# Fitting a nanobody to a nucleotidyltransferase family protein

The surface this nanobody covers belongs to a nucleotidyltransferase family protein from Clostridiaceae. It spans helices, strands and loops, and mixes hydrophobic side chains with charged ones.

Target sequence: MQLINQLKEKRNEIHRIAKLYGVVKLCLFGSVVREEDNENSDVDFLVEFEEGRTLFDLIRLKQDLESLLNKPVDVVTEKSLHPLLREKIEIEAVQI

Starting nanobody: EVQLVESGGGLVQAGGSLRLSCVASGITIKGHTLAWYRQPPGNERDWVATIISKRGYYADSVKGRFTVSRDNAKNTLYLQMNSLEPEDTATYYCWDADVEIWGQGTLVTVSS

The predicted pose of the binder on its target:
């Protein structure tokens, strides 16, 4: 079973965890979306947090998603990306 | 104290190579989004490359010539610059997007 399909099967749990930490937009990007992933690949999430969230929310979100998925997870916010890079990532990003 | 310290800049002839290093202290860079920017003399700071996890993203002007990488055990970000051109002359800065800090910069001069 491809990793993208495993993530879709866990969609409800992923969203429950994301809402706990104030995520208002949750997308996948990177090798998983391009179907170029392998057993060593991270799962890359592009997120937008509601106002008032801090680095602690990002760290805890990453930890809980890693526990759920049993794989390394990267959590990236739009504001952490240069506009040209953000544009490239948003083109491939898939909302989950 | 949290610091990013760049090194490896210098004078190099066109066609040459340099490797820049950015050593972090006071923080651990594992899991952070890191980037290189450059500021040519008299110009604005331009984006060069970003690394997310192990994956590098590049400005069009440097794609195929520059490689960004990291060594989490050494708490260090690298920029390998090949096939240097005079237009690559700039002060190069590292940037940690997660904690929003800049390094002090390292000057690269490429002579024709």
């Amino acid at each position: 079973m491809q990793l993208i399909n495993q993530l879709k099967e866990k969609r409800n749990e992923i969203h429950r965890i994301a809402k706990l930490y104030g995520v208002v937009k949750l997308c996948l990007f990177g090798s998983v979306v391009r179907e170029e992933d392998n057993e060593n690949s991270d799962v890359d999430f592009l997120v937008e947090f509601e106002e008032g969230r801090t680095l602690f929310d990002l760290i805890r979100l990453k930890q809980d998603l890693e526990s759920l998925l049993n794989k390394p997870v990267d959590v990236v916010t739009e504001k952490s990306l240069h506009p040209l890079l953000r544009e490239k990532i948003e083109i491939e990003a898939v909302q989950i | 104290e949290v610091q990013l310290v760049e090194s490896g800049g210098g004078l190099v002839q066109a066609g040459g190579s340099l490797r820049l290093s950015c050593v972090a202290s006071g923080i651990t860079i594992k899991g952070h989004t890191l980037a290189w920017y450059r500021q040519p003399p008299g110009n604005e700071r331009d984006w060069v490359a970003t690394i997310i996890s192990k994956r590098g993203y590049y400005a069009d002007s440097v794609k195929g010539r520059f490689t960004v990488s990291r060594d989490n055990a050494k708490n260090t970000l690298y920029l390998q610059m090949n096939s240097l051109e005079p237009e690559d002359t700039a002060t190069y800065y590292c940037w940690d997007a997660d904690v929003e800090i800049w390094g002090q910069g390292t000057l690269v001069t490429v002579s024709s």

Residues are numbered sequentially along each chain, without an antibody numbering scheme. All structures and changes in binding here come from computation, and none is measured. Each candidate carries mutations in the binder and is compared with the current lead, the best design so far. The first lead is the starting nanobody, which has no reliable modelled position on the target.

## 1. D98T

Might the D98T candidate be expected to bind the target more poorly? Result: no, it should bind better.

The binder now takes a defined position, with T98 in its CDR3 loop resting against target L58. Aspartate is costly to shield from water, so removing its charge beside a hydrophobic helix probably helps. This candidate becomes the current lead.

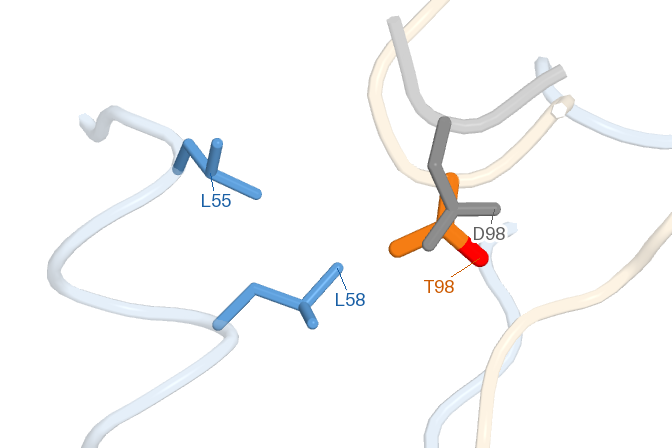
D98T near target L55 and L58, with the old side chain in gray, the new one in orange and target residues in blue. In every panel, a dashed line is a polar contact in that particular model; the discussion ignores those that don't recur across predictions.

## 2. E100N

What is the predicted net effect on binding when the current lead acquires E100N? Result: essentially none.

In CDR3, E100 forms a salt bridge with target K79, whereas neutral N100 finds no lasting partner. Elsewhere, binder W95 gains contact with target S80, and binder S53 loses a backbone hydrogen bond to target D74. The salt bridge appears dispensable here, but the lead keeps E100.

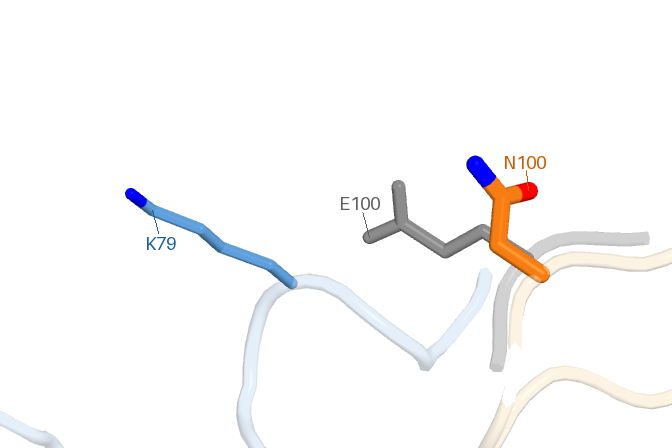
E100N near target K79.

## 3. I52R and E100S

Is tighter or looser binding predicted after I52R and E100S? Result: much looser.

The lead's I52, in CDR2, lies against target F29, and its E100 pairs with target K79. The candidate has no dependable placement and is dropped. Since asparagine is tolerated at 100, a long, charged arginine beside the phenyl ring is the likelier problem, though the mutations are not separated.

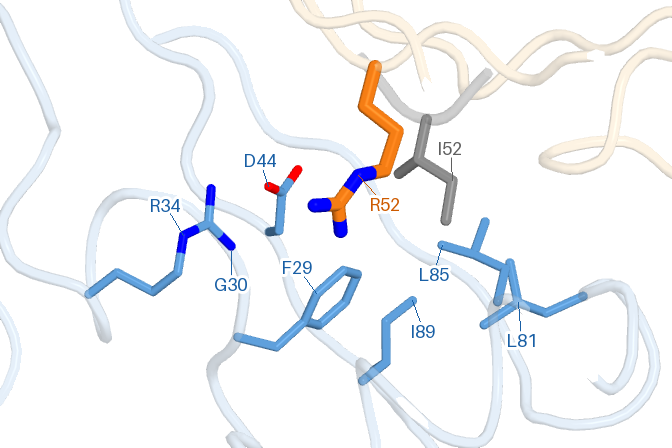
I52R among target residues including F29, R34 and D44.

## 4. R55F

Which word fits the R55F candidate's predicted binding, stronger or weaker? Result: weaker, by a wide margin.

R55 in CDR2 sits near target R34, another positive charge. Phenylalanine would remove that repulsion, yet the model can no longer place the binder with confidence. The contacts do not explain this loss. The lead keeps R55.

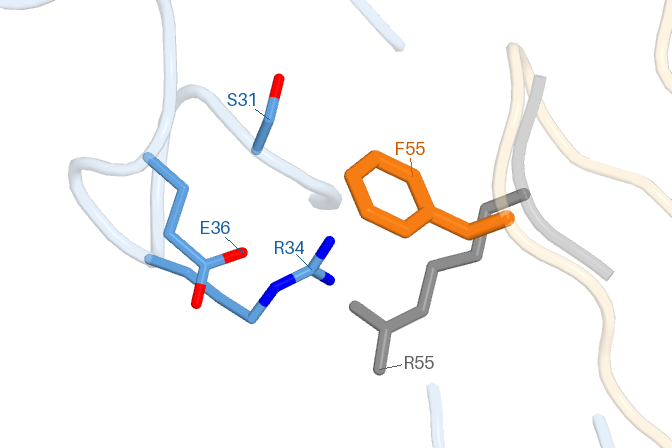
R55F near target S31, R34 and E36.

## 5. I52W and R55V

Should we expect poorer binding from I52W with R55V? Result: yes, far poorer.

These CDR2 mutations put a bulky ring system where isoleucine meets target F29 and remove the arginine near target R34. No reliable binding position remains. Tryptophan may crowd the site, or binder position 55 may suit a hydrophobic residue poorly. Neither mutation is kept.

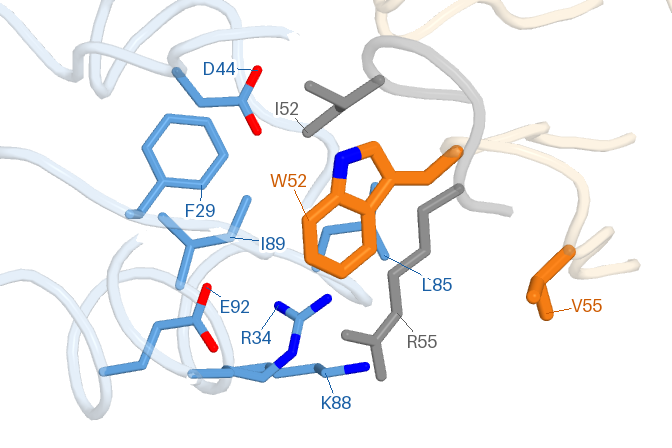
I52W and R55V with target residues including F29, R34, L85 and I89.

## 6. T98G

On balance, what is T98G predicted to do to binding? Result: it has no net effect.

Threonine's contact with target L58 gives way to a glycine that only grazes target L55. Binder W47 and I52 gain contacts with target L84 and V76, and binder D60 forms a salt bridge with target K88, while binder S53 loses contacts with target D42 and D74. Glycine's equal showing suggests that shedding aspartate matters more than touching L58. The lead retains T98.

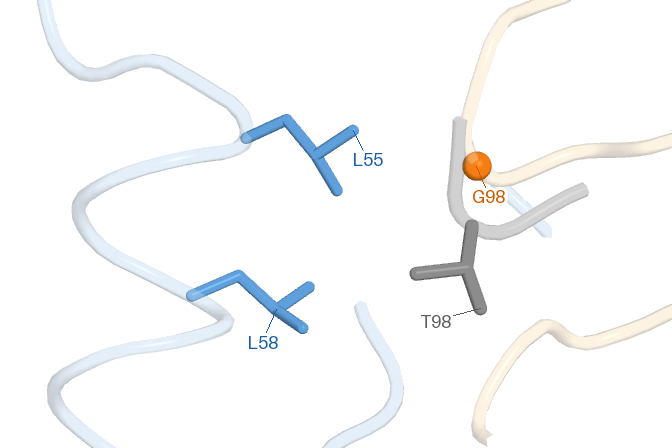
T98G beside target L55 and L58.

## 7. V99L

Tighter or looser predicted binding after V99L? Result: neither, really.

Both side chains at this CDR3 position rest on target L55, and binder Y57 picks up a contact with target I89. Valine seems to supply enough hydrophobic surface already, and it stays in the lead.

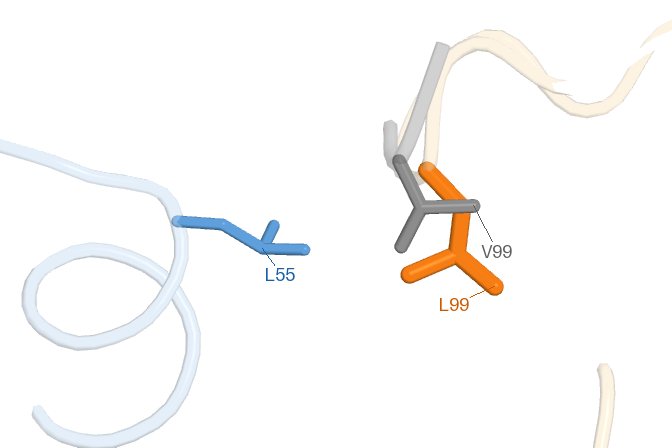
V99L beside target L55.

## 8. A97G

Is the A97G candidate's modelled binding stronger or weaker? Result: much stronger.

A97 in CDR3 presses on target S80, while glycine only brushes target K79 and S80. Binder T33 now meets target S80, binder I52 reaches target V76, and binder E100 packs against target K79. Binder S53 loses its packing against target D42 and its backbone hydrogen bond to target D74.

Removing a methyl group and freeing the backbone may let the surrounding loops settle more closely. This candidate becomes the current lead.

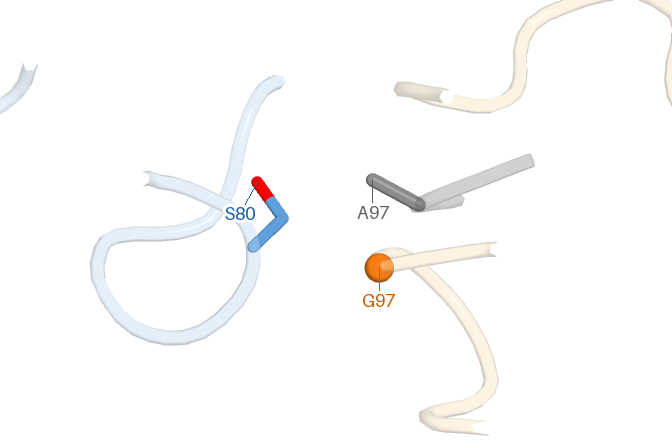
A97G beside target S80.

## 9. S53F and W95Y

Might S53F with W95Y be expected to weaken binding? Result: yes, severely.

In the lead, S53 in CDR2 hydrogen bonds to target D42, and W95 in CDR3 touches target S80. Phenylalanine replaces a small polar group with a large nonpolar ring, while tyrosine offers less surface than tryptophan. Either could explain why the candidate has no trustworthy placement. Both are discarded.

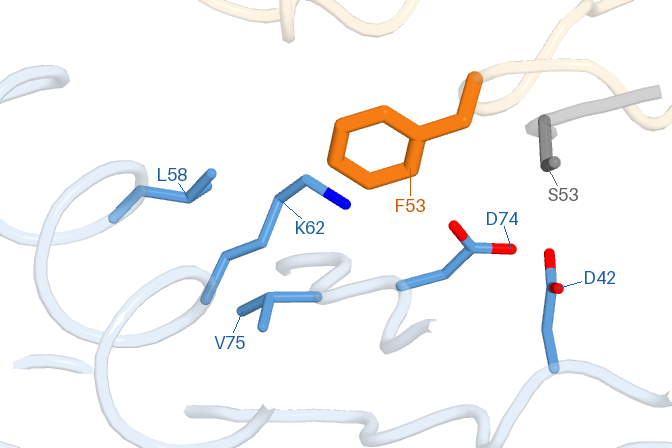
S53F among target residues including D42, K62 and D74.

## 10. Y57W and E100Q

What net change in binding is predicted when the lead takes on Y57W and E100Q? Result: a net loss.

In CDR2, tryptophan rests on target L85 as tyrosine does. In CDR3, glutamine still lies against target K79 but trades the salt bridge for a hydrogen bond to its backbone. The larger ring may fit less well, or the charge may matter more in this lead than when E100N was tried. The lead is unchanged.

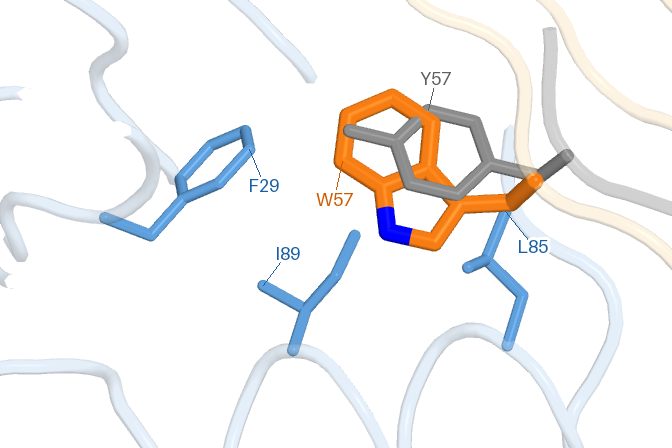
Y57W near target F29, L85 and I89.

## 11. V99I

Should binding be tighter or looser after V99I? Result: neither, according to the prediction.

Isoleucine keeps the CDR3 contact with target L55. Valine, leucine and isoleucine all appear to serve this position, with no evident reward for an extra carbon. V99 stays.

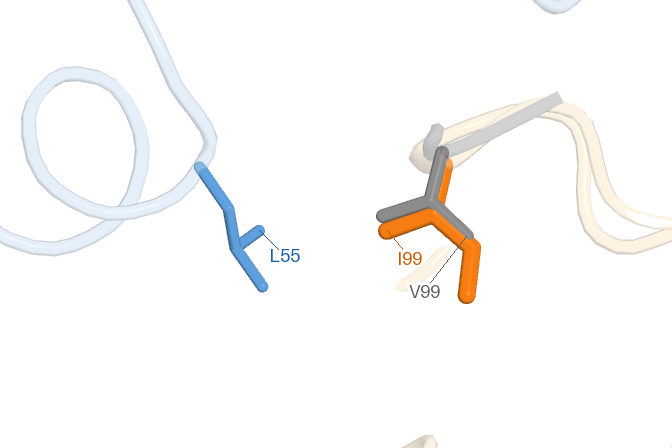
V99I beside target L55.

## 12. G31F

Stronger or weaker: which describes the predicted binding with G31F? Result: neither, as it is about equal.

G31 in CDR1 just skims target V75, whereas phenylalanine lies against target K62. Lysine's hydrocarbon stem can support a ring, but this new contact brings no clear advantage. The lead keeps glycine.

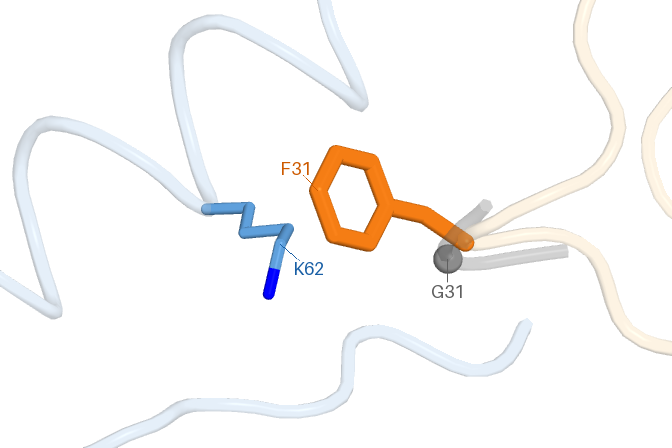
G31F beside target K62.

## 13. T50L and G97M

Would poorer binding be expected with T50L and G97M? Result: yes, much poorer.

The lead's T50 in CDR2 meets target L85, and its G97 in CDR3 lies close to target K79 and S80. With both enlarged, the binder's placement becomes uncertain. Crowding by methionine would fit glycine's advantage over alanine, but leucine may contribute too. Neither is carried forward.

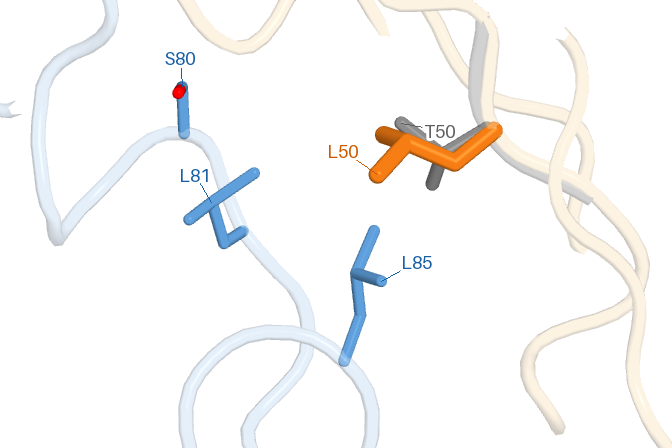
T50L, with the variant laid onto the earlier design's pose, near target S80, L81 and L85.

## 14. T28S

What is the computed net effect of T28S on binding? Result: no appreciable change.

Neither residue at this CDR1 position makes lasting contact with the target, so losing a methyl group probably leaves the interface undisturbed. The lead retains T28.

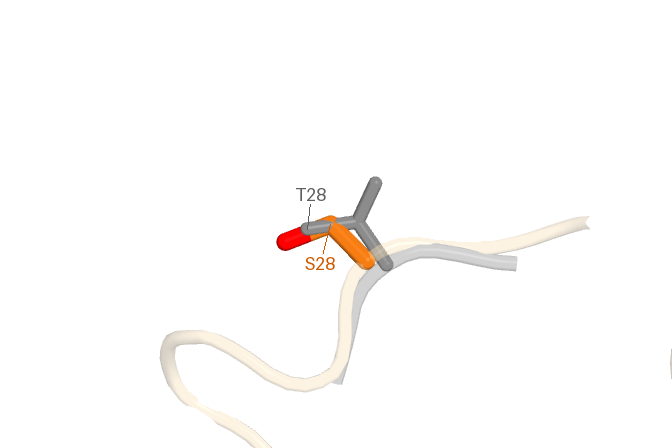
T28S, with no target residue close enough to be drawn.

## 15. G31S

Does the prediction point to tighter or looser binding after G31S? Result: neither.

Glycine's faint contact with target V75 is replaced by serine's contact with target K62. A small polar residue fares like the large aromatic one, suggesting that this CDR1 position is permissive. The mutation is not kept.

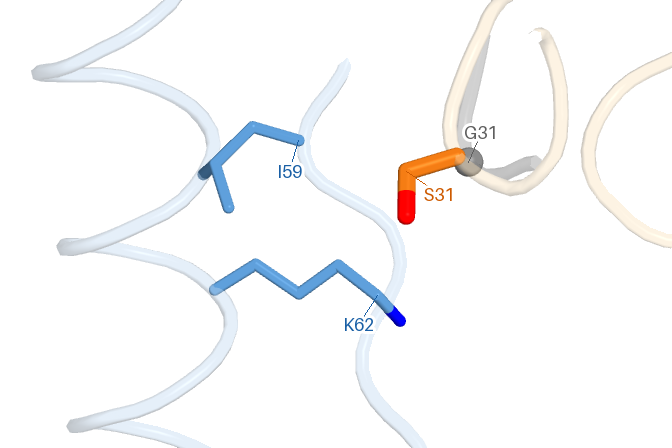
G31S near target I59 and K62.

## 16. I52M and S53F

Is stronger or weaker the word for predicted binding with I52M and S53F? Result: far weaker.

In the lead's CDR2, I52 nestles against target F29, D74 and V76, and S53 hydrogen bonds to target D42. The candidate has no convincing placement and is set aside. Flexible methionine may fill the site less well than branched isoleucine. S53F also appears in another heavy loss, but is never tested alone.

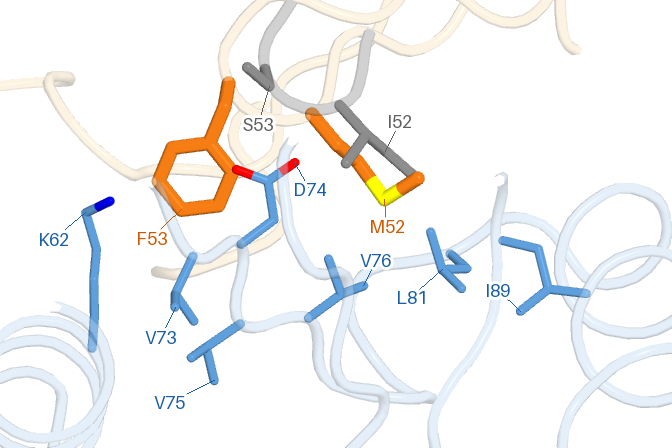
I52M and S53F among target residues including K62, D74, V75 and V76.

## 17. G31A and S53G

Might the candidate with G31A and S53G be expected to bind more poorly? Result: no, better binding is predicted.

In CDR1, alanine contacts target K62 where glycine only skimmed target V75. In CDR2, G53 gives up serine's hydrogen bond and lightly touches target D42 and D74. Other residues at 31 reach K62 without benefit, which hints that extra room or flexibility at 53 helps, although neither mutation is isolated. Both enter the lead.

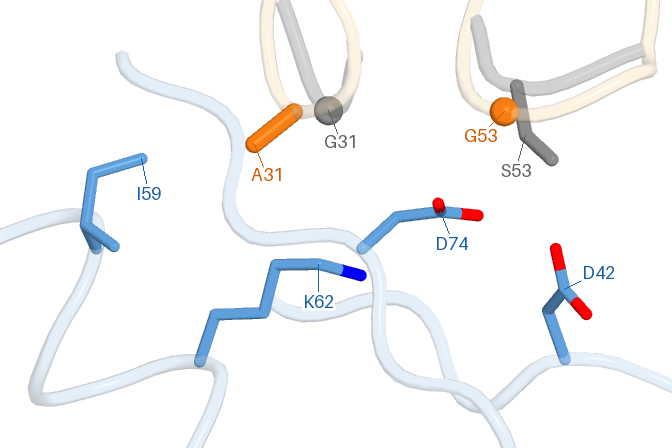
G31A and S53G near target D42, I59, K62 and D74.

## What this target wants from a binder

The best design overall carries G31A, S53G, A97G and D98T. It has a confidently modelled interface and is predicted to bind far better than the starting nanobody.

Final sequence: EVQLVESGGGLVQAGGSLRLSCVASGITIKAHTLAWYRQPPGNERDWVATIIGKRGYYADSVKGRFTVSRDNAKNTLYLQMNSLEPEDTATYYCWDGTVEIWGQGTLVTVSS

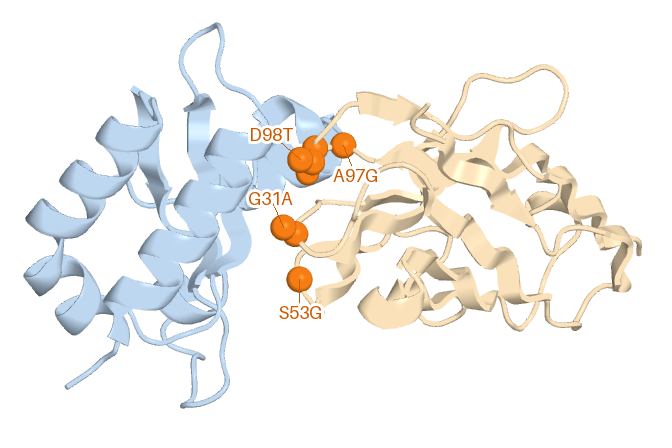
The whole final complex, with the target in pale blue, the binder in pale orange and side chains that differ from the start as orange spheres.

The predictions favor a binder that covers the target's hydrophobic side chains. Binder I27, H32 and V99 gather around target L55, with a medium-sized aliphatic residue sufficient at 99. Binder W47, T50 and Y57 cover target L85, while the aromatic framework residues Y37 and W47 meet target H82. Binder I52 supplies a branched hydrophobic side chain against target F29, D74 and V76. Binder T33, E100 and A31 complete the interface at target S80, K79 and K62, respectively.

Within the binder's loops, the predictions favor glycine at 97, an uncharged residue at 98, and glycine at 53 paired with alanine at 31. They argue against aspartate at 98 and phenylalanine at 55. Larger residues at 50, 53, 57 and 97, and replacements for I52, also call for caution, although that evidence comes from paired mutations. In these models, making room for the loops can be worth more than adding a contact.